Client: How does a binder grip a surface where greasy side chains sit among arginines and lysines? My target is a DUF4258 domain-containing protein from a Verrucomicrobiota bacterium: MKPVYFSHHVAQRMIERGTNRQELERAIRHGRQVPAKAGKVAFRLNLRFEQIWKGKYYGTKQVMAVVSEKADRFVVVTALTFYF

My starting nanobody, numbered sequentially along its chain, is: QVQLVESGGGSVQAGGSLRLSCAASGSTSSIDIMAWFRQAPGKGREGVAVINDEPLYRDAVKGRFTISQDNAKNTLYLQMNSLKPEDTAMYYCAAIDLDRVGDGGDFEDWINYWGQGTQVTVSS

In silico complex, binder last:
Amino acid sequence: MKPVYFSHHVAQRMIERGTNRQELERAIRHGRQVPAKAGKVAFRLNLRFEQIWKGKYYGTKQVMAVVSEKADRFVVVTALTFYF
Amino acid sequence: QVQLVESGGGSVQAGGSLRLSCAASGSTSSIDIMAWFRQAPGKGREGVAVINDEPLYRDAVKGRFTISQDNAKNTLYLQMNSLKPEDTAMYYCAAIDLDRVGDGGDFEDWINYWGQGTQVTVSS
């Protein structure tokens, strides 16, 4: 099982978008893989949310990690959230 | 660059149906994800449905709306059935290039491409 690397830059984006390391690692380990370009892959996971985010109620949060897969690790290059 | 053009909006009575289309043109091979958003007057923009293999829907539209995509024509669709007055909104198409995601924390800032919108009005 390859370790997952997060840069300080990506960690900042995770906070701003309302996700965290644990959710993104869950997406990588247990989520659904979708194709991405240029030697990258994306992993997505739907999470039951049922909370207020920035003044609005959402039932589901989908987190997505876009990773560059190396021989010995996953490097997270982008972290995204969708609120539904 | 990518341009998105929505069509198919209009006025209908409650219980009616509409089918929205979003045509993508330009550098369409760069698009990884497409989605529908909507904005009612005086409210913030909200996600309606996203497709990138399997669709995900906002709870309020589940079972009534269907998102689909024509891979050959770079066209995204939203079939809207059993429309309600609360579905009244401007509907926007969005597209995401995962290599060029914007910097902001809000989806309005990090999503790459937006259409100009198509109005859906549902009357009682």
């Amino acid at each position: 099982m390859k370790p997952v690397y997060f840069s300080h830059h990506v960690a900042q984006r995770m906070i701003e978008r309302g996700t965290n390391r644990q959710e993104l690692e869950r997406a990588i380990r247990h989520g659904r893989q979708v194709p991405a370009k240029a030697g990258k892959v994306a992993f997505r996971l739907n999470l039951r949310f049922e909370q207020i985010w920035k003044g609005k109620y959402y039932g589901t949060k989908q987190v997505m990690a876009v990773v560059s897969e190396k021989a010995d690790r996953f490097v997270v290059v982008t972290a995204l959230t969708f609120y539904f | 660059q990518v341009q998105l053009v929505e069509s198919g909006g209009g006025s209908v009575q409650a219980g009616g149906s509409l089918r929205l289309s979003c045509a993508a043109s330009g550098s369409t091979s760069s698009i990884d994800i497409m989605a529908w958003f909507r904005q009612a007057p005086g409210k913030g923009r909200e996600g309606v449905a996203v497709i990138n293999d399997e669709p995900l829907y906002r709870d309020a539209v589940k079972g009534r709306f269907t998102i689909s995509q024509d891979n050959a024509k770079n066209t995204l669709y939203l079939q809207m059935n059993s429309l309600k007055p609360e579905d009244t909104a401007m509907y926007y198409c969005a597209a995401i290039d995962l290599d060029r995601v914007g910097d902001g924390g809000d989806f309005e800032d990090w999503i790459n491409y937006w259409g100009q919108g198509t109005q859906v009005t549902v009357s009682s």

Consultant: It has to cover nonpolar surface while accommodating the charges nearby. The target's strands present Met64, Val66, Leu80, Phe82 and Phe84 to hydrophobic side chains from the binder's CDR loops. Binder carboxylates pair with target Arg32, Lys37, Lys40, Arg44 and Lys54, while CDR3 backbone meets Arg13 and Arg17 on a target helix. All structures and mutation effects here are inferred from computed predictions, not measured.

Client: Were the binder to carry N52S, how would it fare?

Consultant: Likely better than the starting design. In CDR2, Asn52 hydrogen-bonds to target Arg44, whereas serine rests against target Val34. The smaller residue may leave Arg44 freer to pair with neighbouring binder carboxylates. N52S is carried forward.

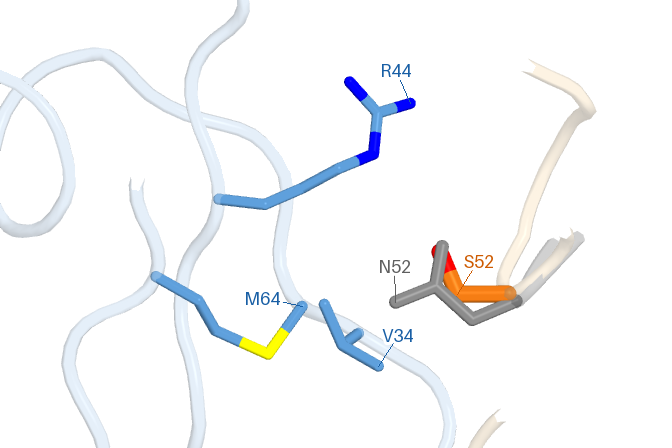
N52S beside target Val34, Arg44 and Met64, with the old side chain gray, the new one orange and target residues blue. Dashes in these pictures mark polar contacts in a single prediction; a bond that most other predictions lack is treated as absent in the text.

Client: Is this binder improved by D99S?

Consultant: It appears not; predicted binding worsens sharply. Asp99 in CDR3 forms a salt bridge with target Lys40, which the neutral serine hardly reaches. Losing that charge pair probably outweighs a new contact between binder Ile96 and target Leu80.

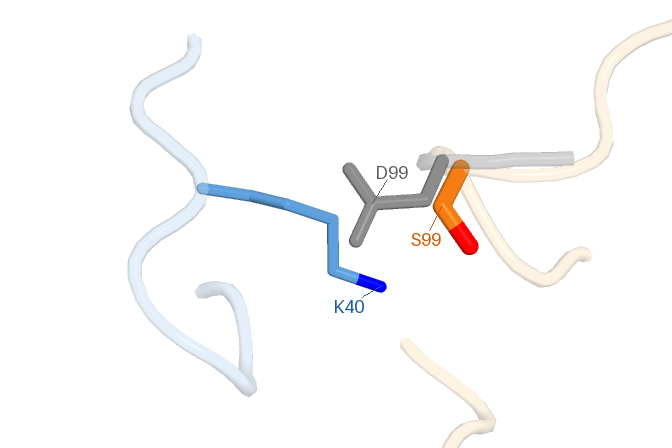
D99S with target Lys40.

Client: Verdict on I31Q?

Consultant: Strongly detrimental, by prediction. Ile31 in CDR1 only grazes target Lys37, yet the glutamine mutant has no reliable modelled placement on the target. So faint a contact does not explain the loss.

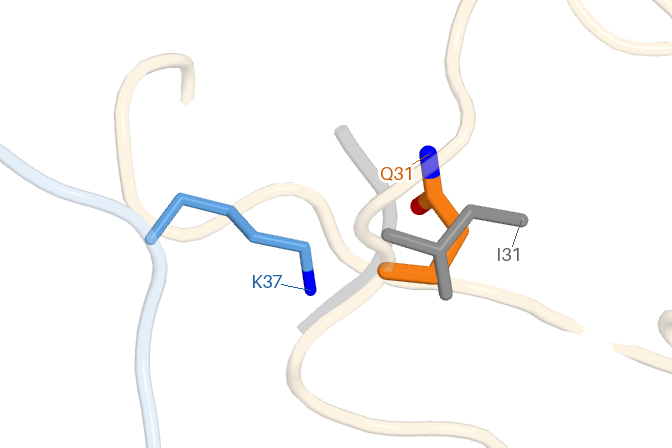
I31Q near target Lys37, with the mutant laid onto the earlier design's pose.

Client: How would L56W fare against the best design so far?

Consultant: Likely far worse. Leu56 in CDR2 lies against target Thr60, Gln62 and Phe84. With tryptophan, no trustworthy binding arrangement emerges, so crowding by the bulky indole is only a guess.

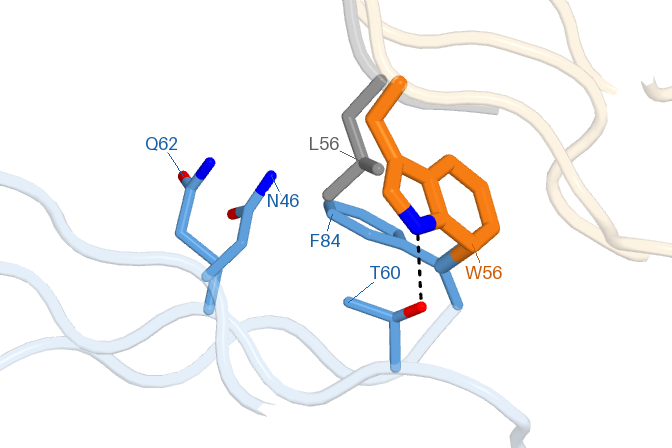
L56W with target Asn46, Thr60, Gln62 and Phe84.

Client: Does E54D improve the binder?

Consultant: It appears not; computed binding weakens. Glu54 in CDR2 forms salt bridges with target Arg32 and Arg44 and also leans against Arg44. Aspartate keeps the bridges but loses that packing, suggesting that glutamate's extra methylene matters alongside its charge.

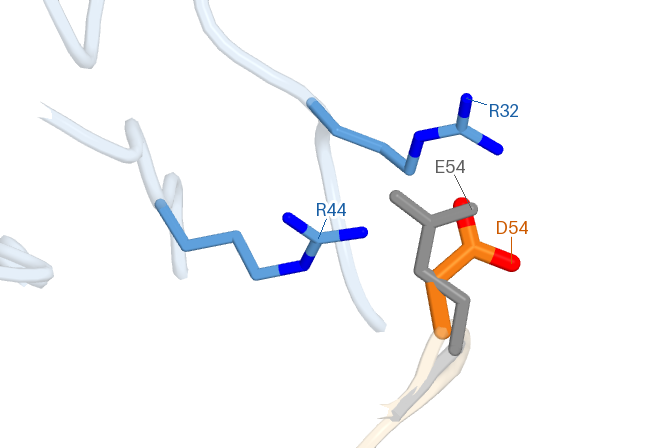
E54D with target Arg32 and Arg44.

Client: Your verdict on D53Y?

Consultant: Predicted to be highly detrimental. Asp53 in CDR2 pairs with the same target arginines, Arg32 and Arg44. Tyrosine removes the charge and adds bulk, and either could be responsible, since the mutant's position on the target is uncertain.

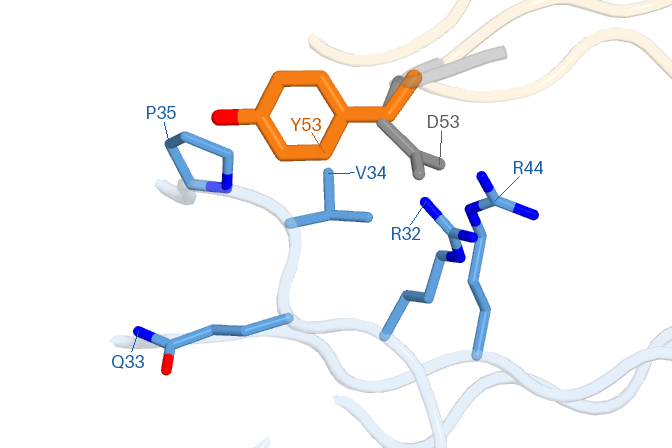
D53Y with target Arg32, Gln33, Val34, Pro35 and Arg44.

Client: Were the binder to carry V50L, how would it compare?

Consultant: Likely better than the best design so far. Both valine and leucine at this CDR2 position touch target Phe82 and Phe84. The partners are unchanged, but the longer side chain may fill the space against those rings more snugly. V50L joins N52S.

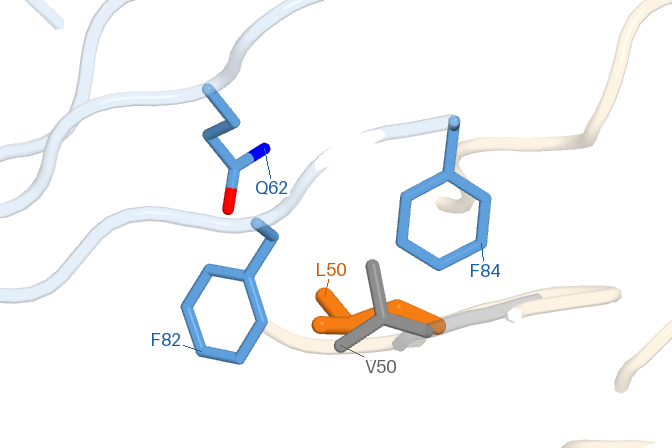
V50L with target Gln62, Phe82 and Phe84.

Client: Is the binder improved by W110Y?

Consultant: It appears so, in the prediction. Trp110 in CDR3 sits against target Arg17, Leu80 and Phe82. Tyrosine keeps those partners, touches target Thr81, and hydrogen-bonds to both its backbone and side chain. Binder Leu98 also reaches target Leu80, and binder Phe107 meets target Phe82 and Phe84. A slimmer ring with a hydroxyl seems to suit this partly polar spot. W110Y is kept alongside N52S and V50L.

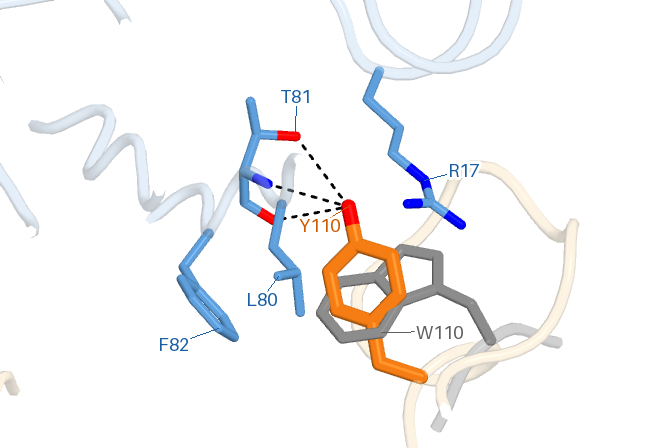
W110Y with target Arg17, Leu80, Thr81 and Phe82.

Client: Verdict on F107Y?

Consultant: Expected to be detrimental. In CDR3, tyrosine retains Phe107's contact with target Phe82 but trades target Phe84 for Tyr83, hydrogen-bonding to its backbone. That bond apparently fails to repay the lost aromatic packing.

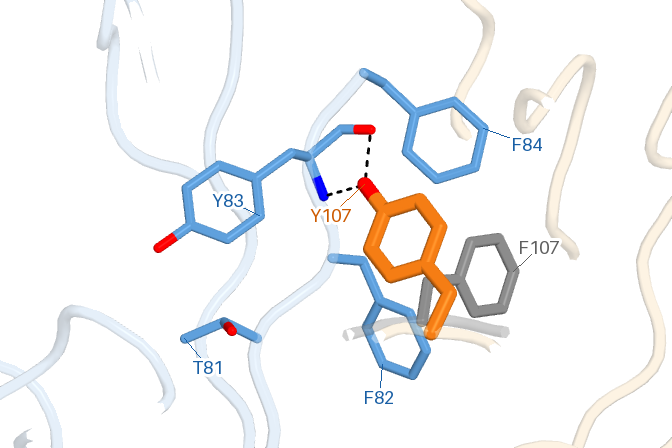
F107Y with target Thr81, Phe82, Tyr83 and Phe84.

Client: How would I31Q fare on the present background?

Consultant: Likely worse than the best design so far. Where Ile31 brushes target Lys37, glutamine now settles against target Pro35 and Ala36. However, binder Asp99 loses its packing with target Lys40, and binder Tyr110 with target Thr81. Isoleucine may help position the binder indirectly, which could account for both results with this mutation.

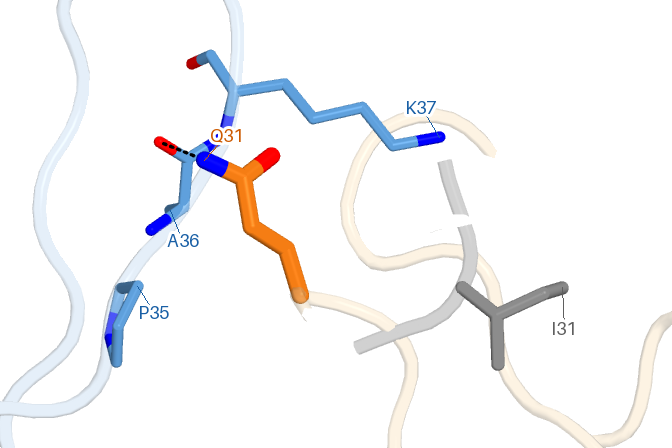
I31Q with target Pro35, Ala36 and Lys37, with the old binder laid onto the new pose.

Client: Does Y110Q make an improvement?

Consultant: It appears not; modelled binding worsens. Like tyrosine, glutamine touches target Arg17 and Leu80 and hydrogen-bonds to the backbone of target Thr81. It loses target Phe82 and the other Thr81 contacts, so the backbone bond seems insufficient without the ring and hydroxyl.

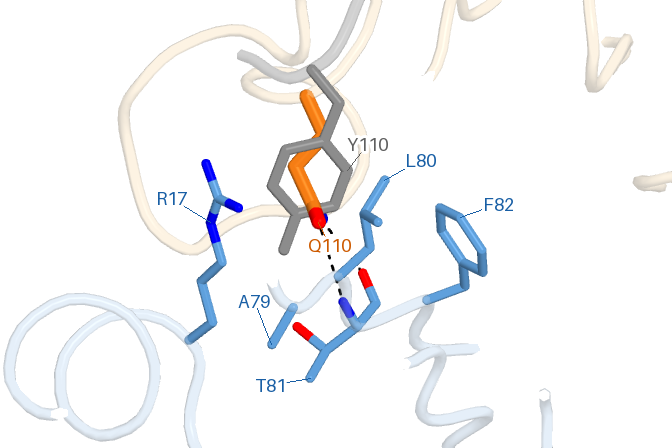
Y110Q with target Arg17, Ala79, Leu80, Thr81 and Phe82.

Client: And the verdict on D97Y?

Consultant: Severely detrimental, as computed. Asp97 in CDR3 forms a salt bridge with target Lys40, while tyrosine finds no lasting partner. Binder Asp99 also slips from Lys40, and binder Ile96 from target Phe82. The charge pair probably anchors this stretch of the loop.

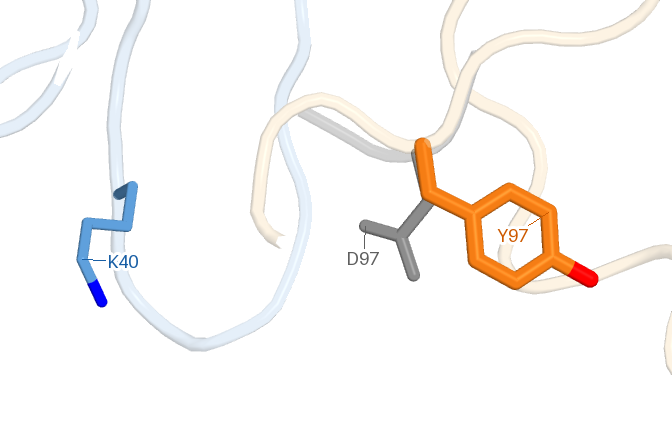
D97Y with target Lys40.

Client: If the binder carried L56Q, how would it do?

Consultant: Likely worse than the best design so far. Leucine contacts target Gln62 and Phe84; glutamine keeps Phe84, drops Gln62 and hydrogen-bonds to target Asn46. Binder Ile96 and Phe107 lose target Phe82 and Phe84, respectively. Together with the tryptophan mutant, this suggests a preference for a medium-sized nonpolar side chain.

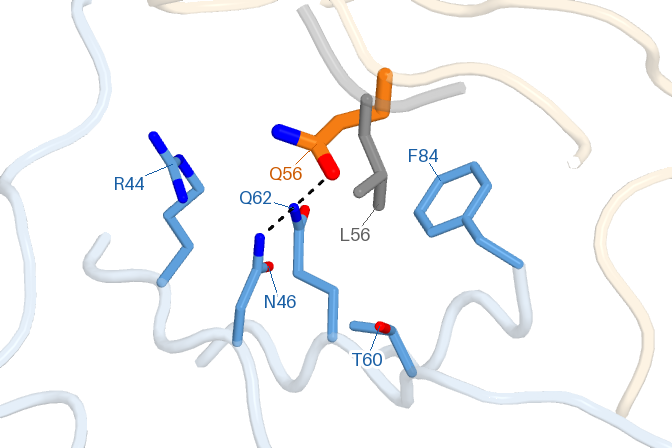
L56Q with target Arg44, Asn46, Thr60, Gln62 and Phe84.

Client: Is the binder improved by L98I?

Consultant: It appears not; predicted binding declines. Leu98 in CDR3 spans target Met64, Val66 and Leu80, but isoleucine holds only Val66. These residues are isomers, so shape is the likely cause: branching nearer the backbone seems to cover this patch less well.

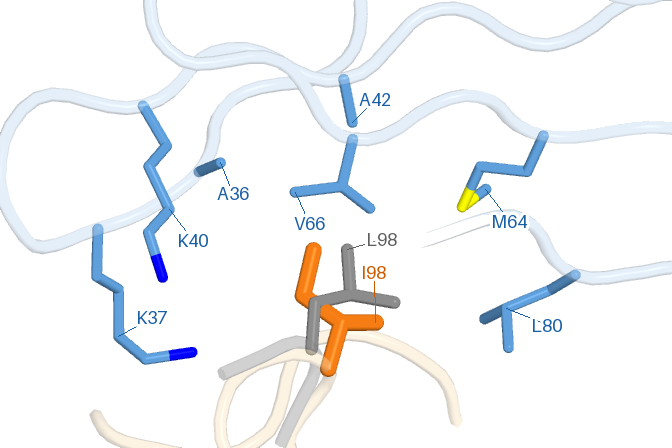
L98I with target Ala36, Lys37, Lys40, Ala42, Met64, Val66 and Leu80.

Client: Verdict on Y110A?

Consultant: Predicted to be very detrimental. Tyrosine's packing and hydrogen bonds give way to a glancing touch on target Leu80. CDR3 makes new contacts elsewhere, but binder Gly102 and Gly104 lose their backbone hydrogen bonds to target Arg17. A large side chain here may brace the loop as well as cover the target.

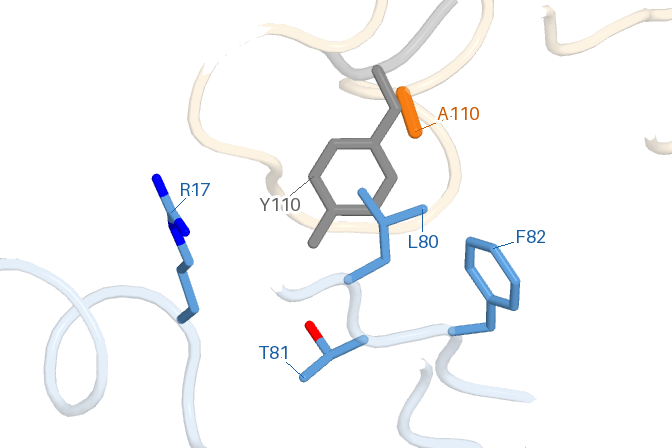
Y110A with target Arg17, Leu80, Thr81 and Phe82.

Client: Were it to carry G104E, how would the binder fare?

Consultant: Likely worse than the best design so far. The backbone hydrogen bond from this CDR3 position to target Arg17 survives, but glutamate adds no salt bridge. Binder Gly105 and Tyr110 gain hydrogen bonds to Arg17, while Tyr110 loses its packing and side-chain bond with target Thr81. Replacing a flexible glycine may reshape the loop unfavorably.

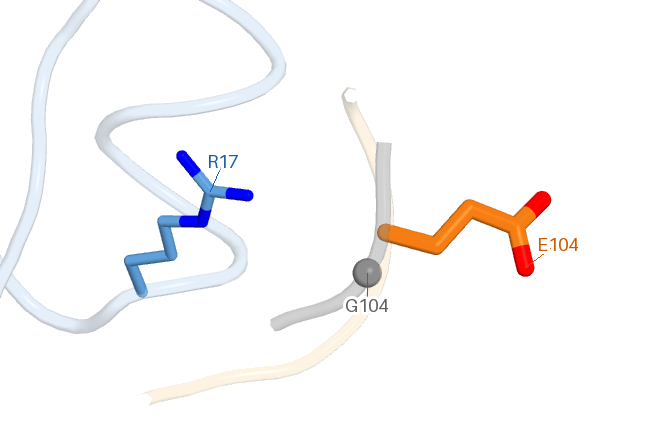
G104E with target Arg17.

Client: Does F107H improve matters?

Consultant: It appears not; expected binding weakens. Histidine behaves like tyrosine here, keeping target Phe82, leaving Phe84, and touching target Tyr83 with a hydrogen bond to its backbone. The shared result suggests that a nonpolar ring against both phenylalanines is worth more than that bond.

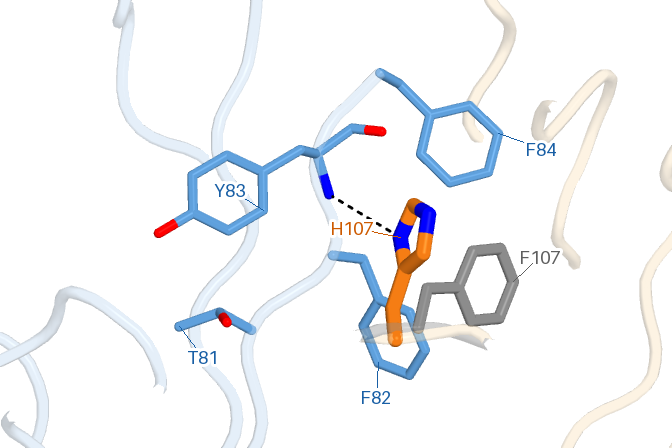
F107H with target Thr81, Phe82, Tyr83 and Phe84.

Client: Verdict on V101Y?

Consultant: Strongly detrimental in the prediction. Val101 in CDR3 rests on target Leu80, whereas tyrosine contacts target Thr78 instead. Binder Leu98 also loses Leu80, and binder Asp99 loses target Lys40. The ring is probably too large for valine's place and disturbs its neighbours.

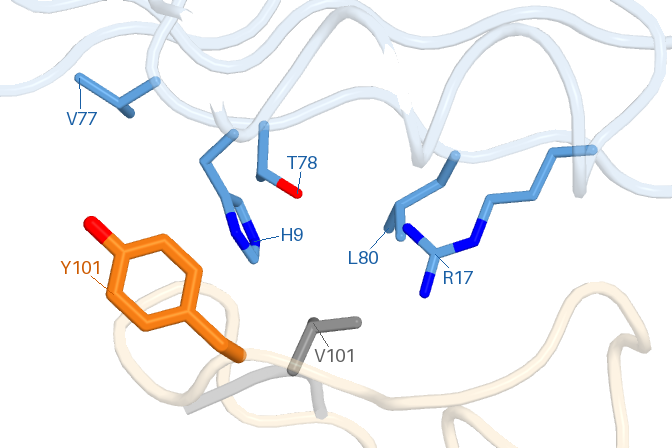
V101Y with target His9, Arg17, Val77, Thr78 and Leu80.

Client: Which design is best overall?

Consultant: The V50L/N52S/W110Y mutant, which has a confidently modelled interface and is predicted to bind far better than the starting design: QVQLVESGGGSVQAGGSLRLSCAASGSTSSIDIMAWFRQAPGKGREGVALISDEPLYRDAVKGRFTISQDNAKNTLYLQMNSLKPEDTAMYYCAAIDLDRVGDGGDFEDYINYWGQGTQVTVSS

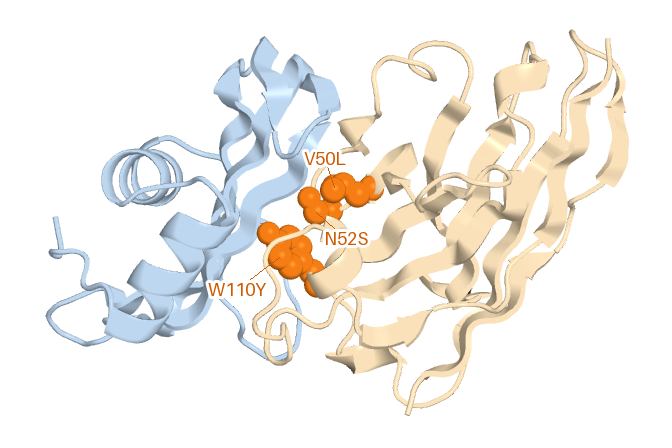
The whole final complex, with the target pale blue, the binder pale orange and the side chains that differ from the start shown as orange spheres.

Client: So what does this target want from a binder?

Consultant: The predictions favor closely fitted nonpolar side chains across its strands. Binder Leu50, Leu56 and Phe107 cover the area around target Phe82 and Phe84, while binder Leu98 and Val101 cover the patch formed by target Met64, Val66 and Leu80. Binder Tyr110 combines ring packing with hydrogen bonds to target Thr81.

Around that core, they favor acids: binder Asp53 and the longer Glu54 for target Arg32 and Arg44, and binder Asp97 and Asp99 beside target Lys40. They also prefer a small serine at binder position 52, isoleucine at 31, and glycine at 104, whose backbone meets target Arg17.

They argue against removing those acids, placing bulky rings at binder position 56 or 101, changing the branching at 98, or dropping the ring at 110. At 56 and 107, a new hydrogen bond that comes with lost packing is predicted to be a poor trade.